The starting design was a 63-residue minibinder that laid its second and third helices against a GatB/YqeY domain-containing protein from Paenibacillus. All structures were modelled rather than measured, so every effect on binding is a prediction.

Target sequence: MIKEQLTIDMKEAMKNDKAALPTIRMIKAAIQRKEQDMKDEAIRKGADIELLSDEGVMAVIQTFKKQTEEEIAAFEKAGNAERVAELNESLKRIVKYLPAQMSKEDVVSAVWGIFDEMVKQAGFSAPEIGKGDMMKEAMQQLKGKAENRMISEAVNELFKR

Starting design: SMTLEEMYERVKELEKDPSLENWERNRARVLIAMYEELIREGASEKKLKGLKEIIEIYFRMVD

Predicted starting complex, target first:
Amino acid sequence: MIKEQLTIDMKEAMKNDKAALPTIRMIKAAIQRKEQDMKDEAIRKGADIELLSDEGVMAVIQTFKKQTEEEIAAFEKAGNAERVAELNESLKRIVKYLPAQMSKEDVVSAVWGIFDEMVKQAGFSAPEIGKGDMMKEAMQQLKGKAENRMISEAVNELFKR
Amino acid sequence: SMTLEEMYERVKELEKDPSLENWERNRARVLIAMYEELIREGASEKKLKGLKEIIEIYFRMVD
């Protein structure tokens, strides 16, 4: 489980890679904030309190990755090379906990395969398959494997004249 | 948009292309046969157009 691996990695970093500690701590804090938000909402709604699954933890880490990339872009524009280098090192440590993200080509190929399967299953009803149906299915199947914008672009391109 | 004759000519080209996988060739052939069946059944112009658009997507994706 990713949360357990983060704890193991924090203990290892204390011994052998103290430069990694700030990044690991920030990841754990982001997870804790998300779980606190979920707890607060569950209490408000009278629902059961749930913790993040590994899939949910990966989503939190992906958000943190994007925030780090935005900081890199800002400091690049400001000409702060030292800060950019620090953030790039943090970024390398963040991506350790994420599966390899699909390339644009991988996403296009996956979207194509999903469409073909939908057409195969629909038979004579295939003309009823719309872009909206395809978007919904692609977003569901590729959840957590690629950015939503990349999935959306692939689906739009598929239906483009 | 493509005519039925143009679609058949395109499929013949695809059937000869050794770089394509069998499912790509077979799907196009099946879809064109379905298009002909819809014409025979008197299907609406909207349904025929929808199926033709799907066939054209397949041709574009294999180019």

On the binder's second helix, Trp23 rested against target Trp112 and Asp116, Arg27 formed a salt bridge with Asp116, and Met34, Glu37 and Leu38 met target Phe124 in a loop. On its third helix, Ile54, Ile57, Tyr58 and Met61 covered a hydrophobic surface including target Trp112, Phe115, Val119, Leu158 and Phe159. Binder Arg60 hydrogen-bonded to the target backbone at Leu158 and Lys160. Each candidate was compared with its parent, the best design so far, and its mutations were carried forward only if it did better.

After mutation of binder lysine 49 to glutamate, isoleucine 57 to arginine and aspartate 63 to glutamate, the candidate showed a predicted loss in affinity. Only Ile57 had held steady contacts, with target Phe115, Leu158 and Phe159. Charge can be costly beside such residues, but the candidate could not be placed reliably, leaving the cause open.

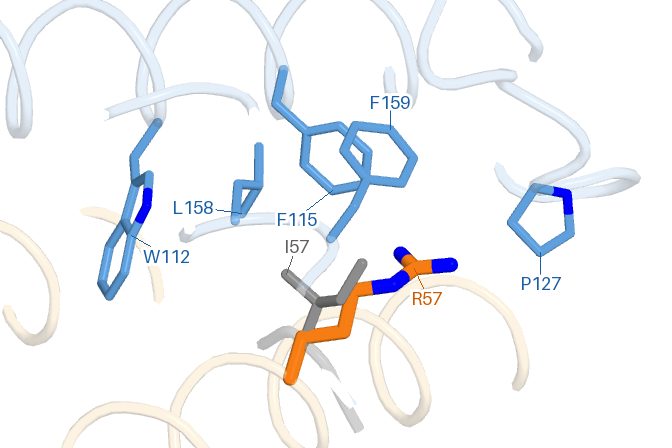
Isoleucine 57 to arginine near target Phe115, Leu158 and Phe159, with the old side chain gray, the new one orange and target residues blue. Throughout, dashed lines are the polar contacts of just the one model drawn; only those that persist from model to model count as bonds in the text.

Changing tryptophan 23 to tyrosine, lysine 46 to aspartate and isoleucine 57 to arginine gave a far worse predicted binder. The mutations altered side chains facing both target Trp112 and the Phe115 patch, but no dependable model showed what became of those contacts.

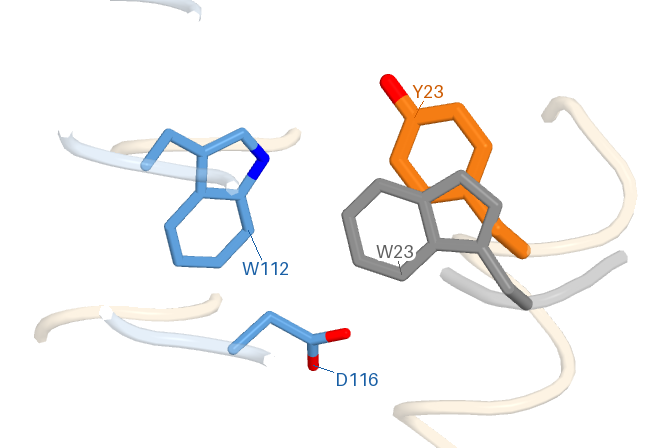
Tryptophan 23 to tyrosine, overlaid on the parent's pose beside target Trp112 and Asp116.

Once tyrosine 58 was changed to tryptophan, and arginine 60 and methionine 61 to asparagine, the computed interaction was undermined. Binder Tyr58 had hydrogen-bonded to target Asp116, and Met61 had lain against target Trp112 and Leu158. The new pose was uncertain, but short, polar asparagines plausibly supplied neither methionine's packing nor arginine's reach.

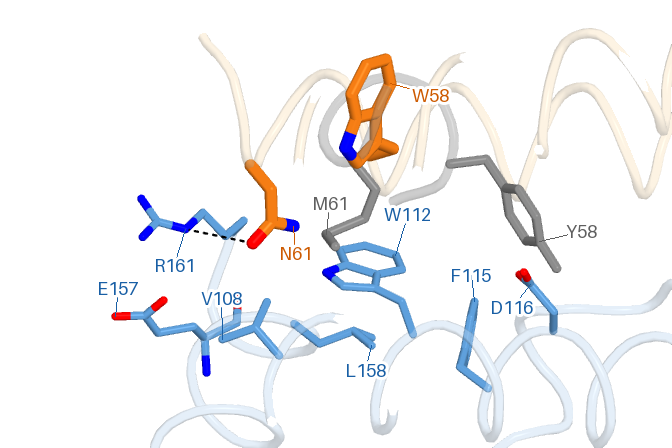
Tyrosine 58 to tryptophan and methionine 61 to asparagine near target Trp112, Asp116 and Leu158.

With methionine 34 to tyrosine, lysine 49 to glutamine and methionine 61 to tryptophan, predicted affinity worsened sharply. Rigid rings may have fitted poorly where flexible methionines had met target Phe124 and Trp112, although no reliable pose confirmed this.

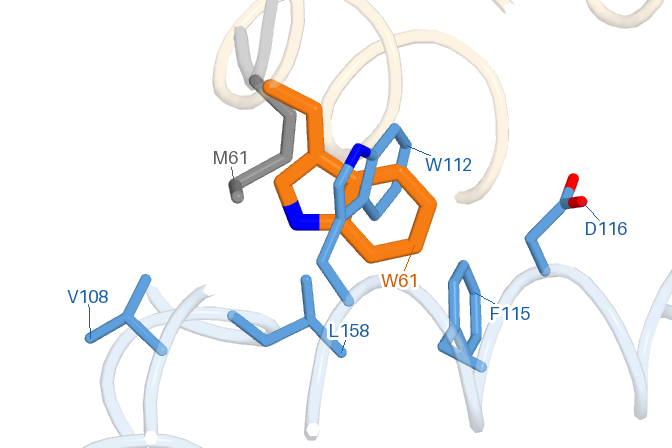
Methionine 61 to tryptophan, overlaid on the parent's pose near target Trp112, Phe115 and Leu158.

The candidate carrying tryptophan 23 to tyrosine, lysine 49 to glutamate and isoleucine 57 to arginine was predicted to bind far more tightly, and became the parent. The binder shifted, with Tyr23 keeping target Trp112 while trading Asp116 for Glu105 and Val108. Binder Arg57 still lay across target Phe115, Leu158 and Phe159, and added a hydrogen bond to the Leu158 backbone. Arginine can suit such a site because its aliphatic stem covers hydrophobic surface while its tip reaches a carbonyl.

Binder Glu49 made no steady contact. Elsewhere, binder Arg27, Lys47 and Glu53 gained contacts with target Trp112, Phe124 and Ala126, respectively, while binder Arg27, Met34 and Glu37 lost target Lys120, Gly123 and Phe124. Each mutation had already appeared in a losing candidate, so the gain seemed to belong to the combination, a dependence the contacts did not explain.

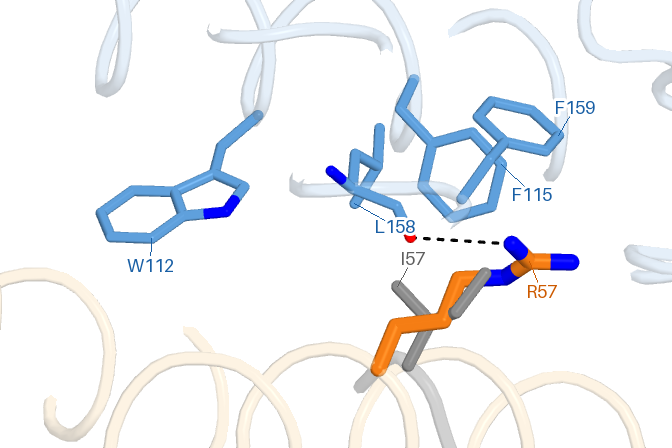
Isoleucine 57 to arginine beside target Trp112, Phe115, Leu158 and Phe159.

The net result of lysine 46 to glutamine, lysine 47 to arginine and arginine 57 to glutamine was much poorer predicted binding. The binder sat differently: Arg47 formed a salt bridge with target Glu105, and Gln57 only grazed target Ser109. The new ion pair evidently did not compensate for leaving the earlier contacts at Phe115 and Phe124 of the target.

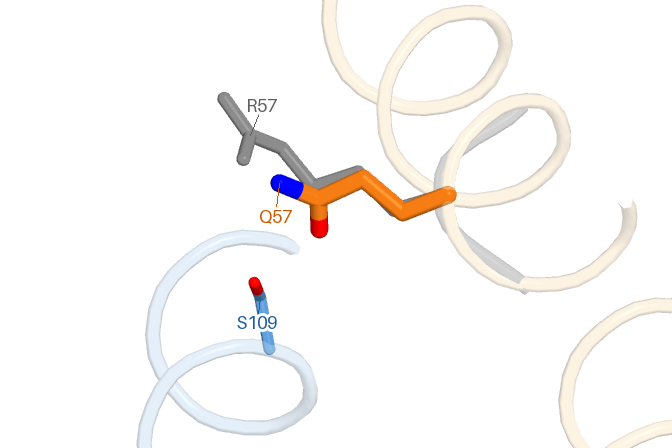
Arginine 57 to glutamine near target Ser109, with the parent overlaid on the new pose.

After asparagine 26 to glutamine, leucine 38 to isoleucine and lysine 46 to aspartate, the binder showed a predicted gain in affinity, and all three were carried forward. Binder Gln26 made no steady contact, Ile38 kept target Phe124, and Asp46 merely brushed that loop. The new contacts arose elsewhere, as binder Met34 reached target Asp116 and binder Ile54 settled against target Phe115 and Asp116. This suggested better seating overall, attributable to no single mutation.

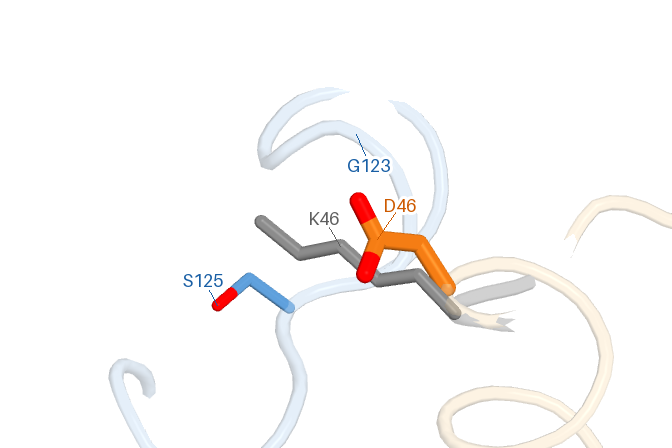
Lysine 46 to aspartate near target Gly123 and Ser125.

Mutating glycine 50 to arginine, glutamate 53 to serine and methionine 61 to leucine produced a far worse predicted binder, with no trustworthy pose. Binder Gly50 had lain close to target Val119 and Phe124, where arginine may have lacked room. The other mutations altered side chains that had touched target Ala126, Trp112, Glu157 and Leu158.

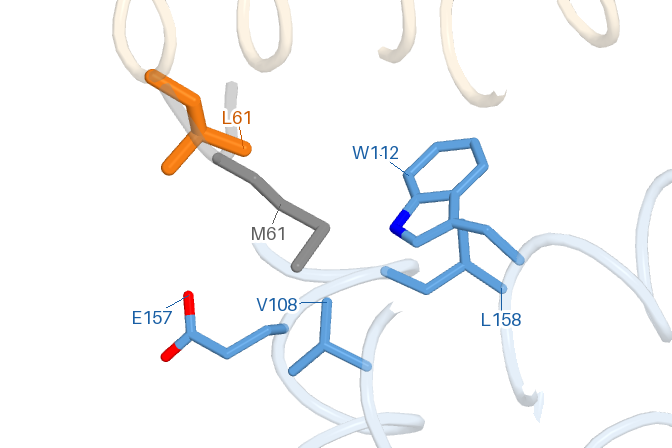
Methionine 61 to leucine near target Trp112, Glu157 and Leu158.

Once arginine 27 was changed to glutamine, and lysine 47 and arginine 60 to tyrosine, the modelled interaction was severely weakened. The pose was unresolved, but neutral glutamine could not keep the salt bridge to target Asp116, and the contacts with target Phe124 and Lys160 may also have suffered.

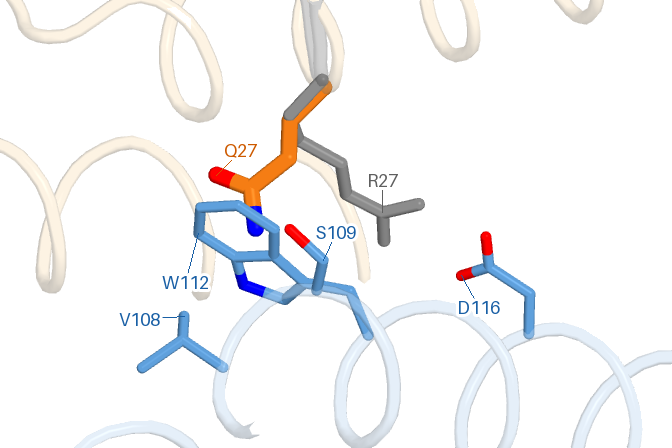
Arginine 27 to glutamine, overlaid on the parent's pose near target Trp112 and Asp116.

With arginine 57 to asparagine, tyrosine 58 to glutamate and arginine 60 to leucine, computed affinity fell steeply, and no clear placement emerged. Asparagine was probably too short to span the target's Phe115 patch, while glutamate put a charge where an aromatic ring had met target Trp112.

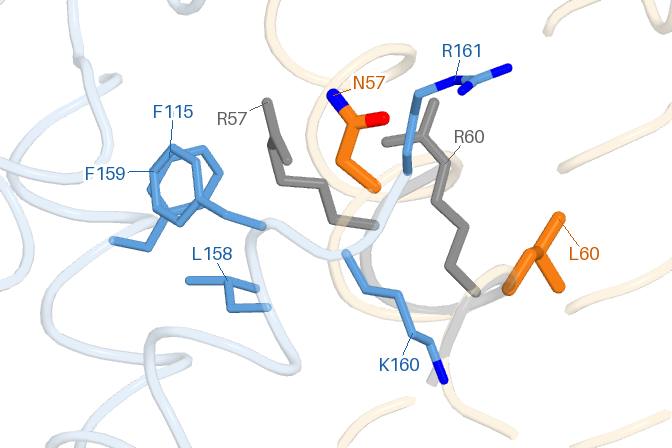
Arginine 57 to asparagine and arginine 60 to leucine, overlaid on the parent's pose near target Phe115, Leu158 and Lys160.

The candidate with lysine 47 to serine, tyrosine 58 to phenylalanine and arginine 60 to leucine was expected to bind far less tightly than the parent. Binder Ser47 and Phe58 retained target Phe124 and Trp112, respectively, but the hydrogen bond from position 60 to target Lys160 disappeared, and binder Met34 left target Asp116. These modest changes only partly explained so large a loss.

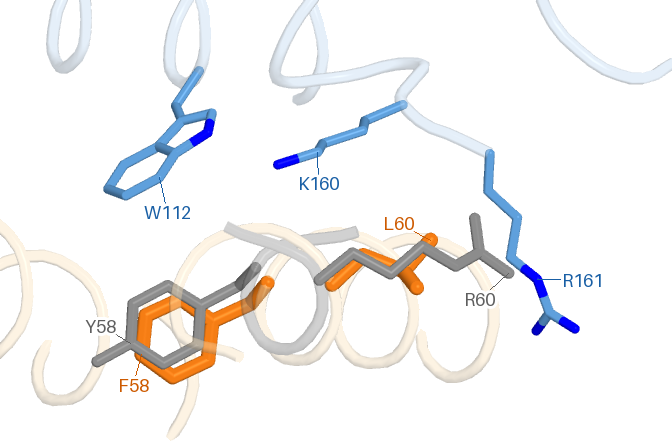
Arginine 60 to leucine and tyrosine 58 to phenylalanine near target Trp112, Lys160 and Arg161.

The outcome of tyrosine 23 to histidine, lysine 47 to isoleucine and leucine 51 to tryptophan was much poorer predicted binding. In a different pose, binder His23 lay against target Phe115, Leu158 and Phe159 instead of Trp112, while binder positions 47 and 51 lost touch with target Phe124.

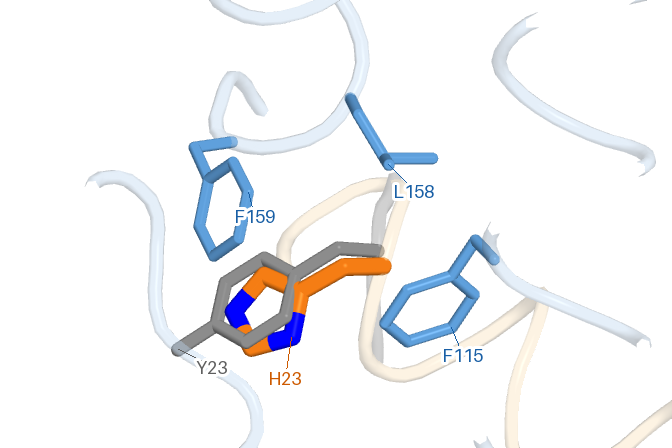
Tyrosine 23 to histidine near target Phe115, Leu158 and Phe159, with the parent overlaid on the new pose.

After arginine 27 to lysine, aspartate 46 to methionine and arginine 57 to leucine, the binder showed a large predicted loss in affinity and no settled pose. Lysine kept the charge but lacked the flat guanidinium group that may have suited target Trp112. Leucine's side chain could not hydrogen-bond to target Leu158.

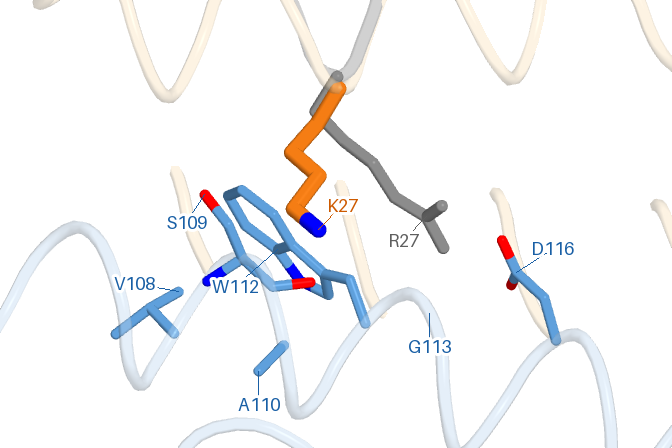
Arginine 27 to lysine, overlaid on the parent's pose near target Trp112 and Asp116.

Changing glutamate 24 to arginine, isoleucine 38 to methionine and arginine 57 to isoleucine gave a far worse predicted binder. Binder Met38 kept target Phe124, and Ile57 covered the hydrophobic patch without the backbone hydrogen bond. The binder shifted toward its starting contacts, with Tyr23 losing target Glu105 and Val108, and Arg27 trading target Trp112 for Lys120. Hydrophobic coverage alone seemed insufficient to hold the parent's pose.

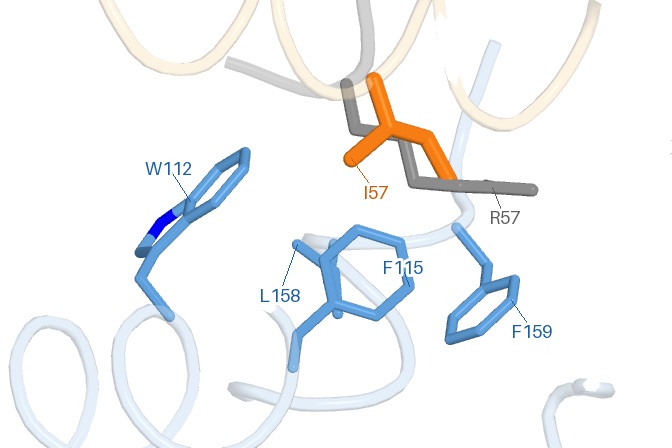
Arginine 57 to isoleucine beside target Trp112, Phe115, Leu158 and Phe159.

Once tyrosine 23 to tryptophan, isoleucine 38 to leucine and aspartate 46 to lysine were introduced, the computed interaction was badly undermined. All three restored starting residues. The larger indole may not have fitted tyrosine's place by target Glu105 and Val108, but the model was too uncertain to tell.

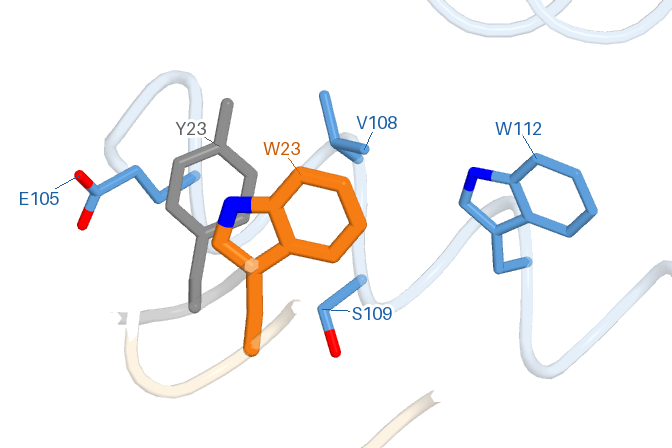
Tyrosine 23 to tryptophan near target Glu105, Val108 and Trp112.

With arginine 27 to glutamine, aspartate 46 to glycine and glutamate 53 to alanine, predicted affinity worsened greatly, and the binder could not be confidently placed. Target Asp116 again lost its salt-bridge partner, and glycine may have loosened the binder's third helix.

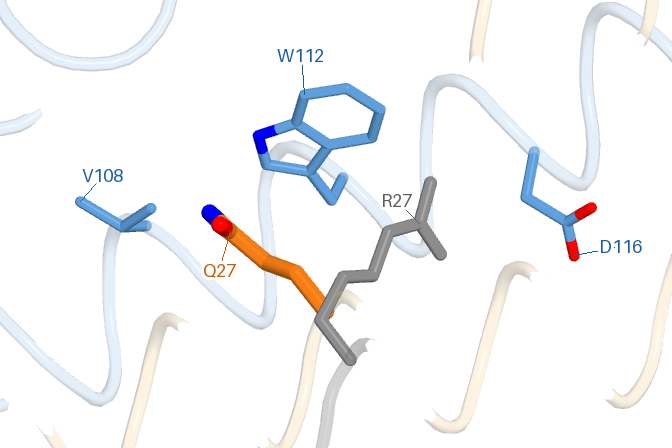
Arginine 27 to glutamine near target Val108, Trp112 and Asp116.

The candidate bearing glutamate 24 to isoleucine, glutamate 53 to methionine and arginine 57 to glycine was predicted to bind far less tightly. In a shifted pose, binder Met53 reached target Phe115 and Pro127, but Gly57 held no steady contact. The methionine apparently could not replace arginine's grip on target Leu158 and Phe159.

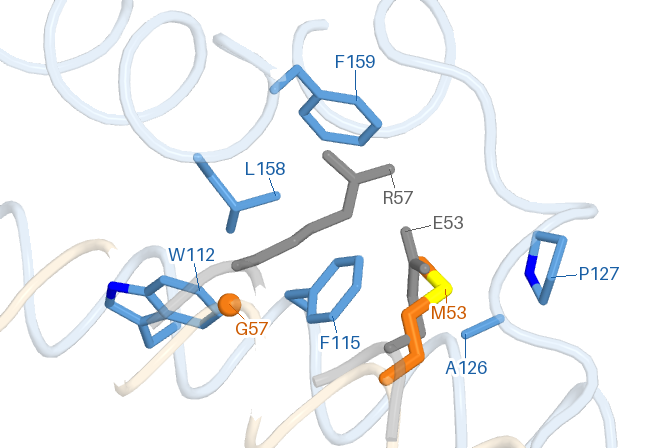
Arginine 57 to glycine and glutamate 53 to methionine near target Phe115, Pro127, Leu158 and Phe159.

The net effect of arginine 57 to isoleucine, arginine 60 to glutamate and methionine 61 to tryptophan was much poorer predicted binding, without a reliable pose. Both arginines had hydrogen-bonded to the end of the target chain, and tryptophan may have crowded the space between target Trp112 and Leu158.

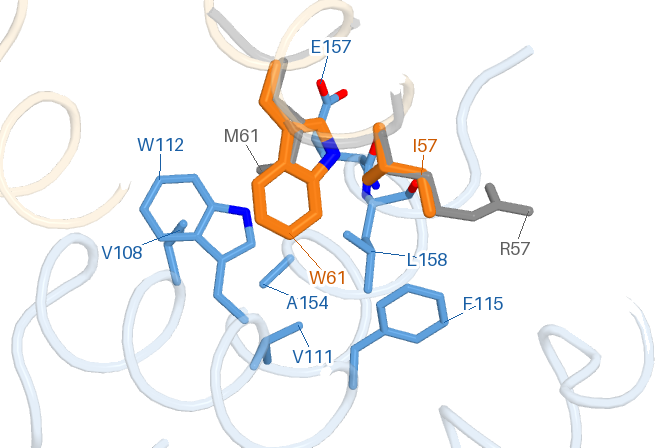
Methionine 61 to tryptophan and arginine 57 to isoleucine, overlaid on the parent's pose near target Trp112, Phe115 and Leu158.

The best design overall carried Tyr23, Gln26, Ile38, Asp46, Glu49 and Arg57. It was predicted to bind far better than the start, and its interface was modelled with confidence.

Final design: SMTLEEMYERVKELEKDPSLENYERQRARVLIAMYEEIIREGASEDKLEGLKEIIERYFRMVD

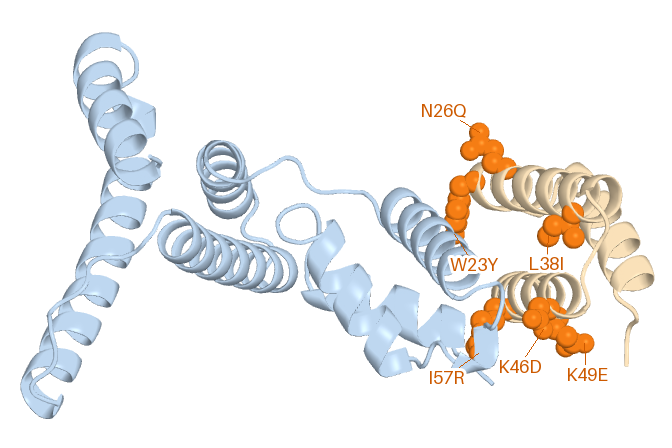
The final complex, with the target pale blue, the binder pale orange and the mutated side chains as orange spheres.

The predictions favored a binder that covered the target's hydrophobic surface and secured its polar edges. On the binder's second helix, this meant tyrosine at 23 against target Glu105, Val108 and Trp112, arginine at 27 paired with target Asp116, and an aliphatic residue at 38 against target Phe124. On the third, it meant hydrophobic Ile54, aromatic Tyr58 and flexible Met61, with arginines at 57 and 60 hydrogen-bonding to target Leu158 and Lys160, although Arg57 was favored only in some combinations. The predictions disfavored replacing these three arginines, putting bulky or short polar residues at binder position 61, and gaining new contacts at the expense of the established pose. Because mutations always came in groups, each positional preference remained an inference.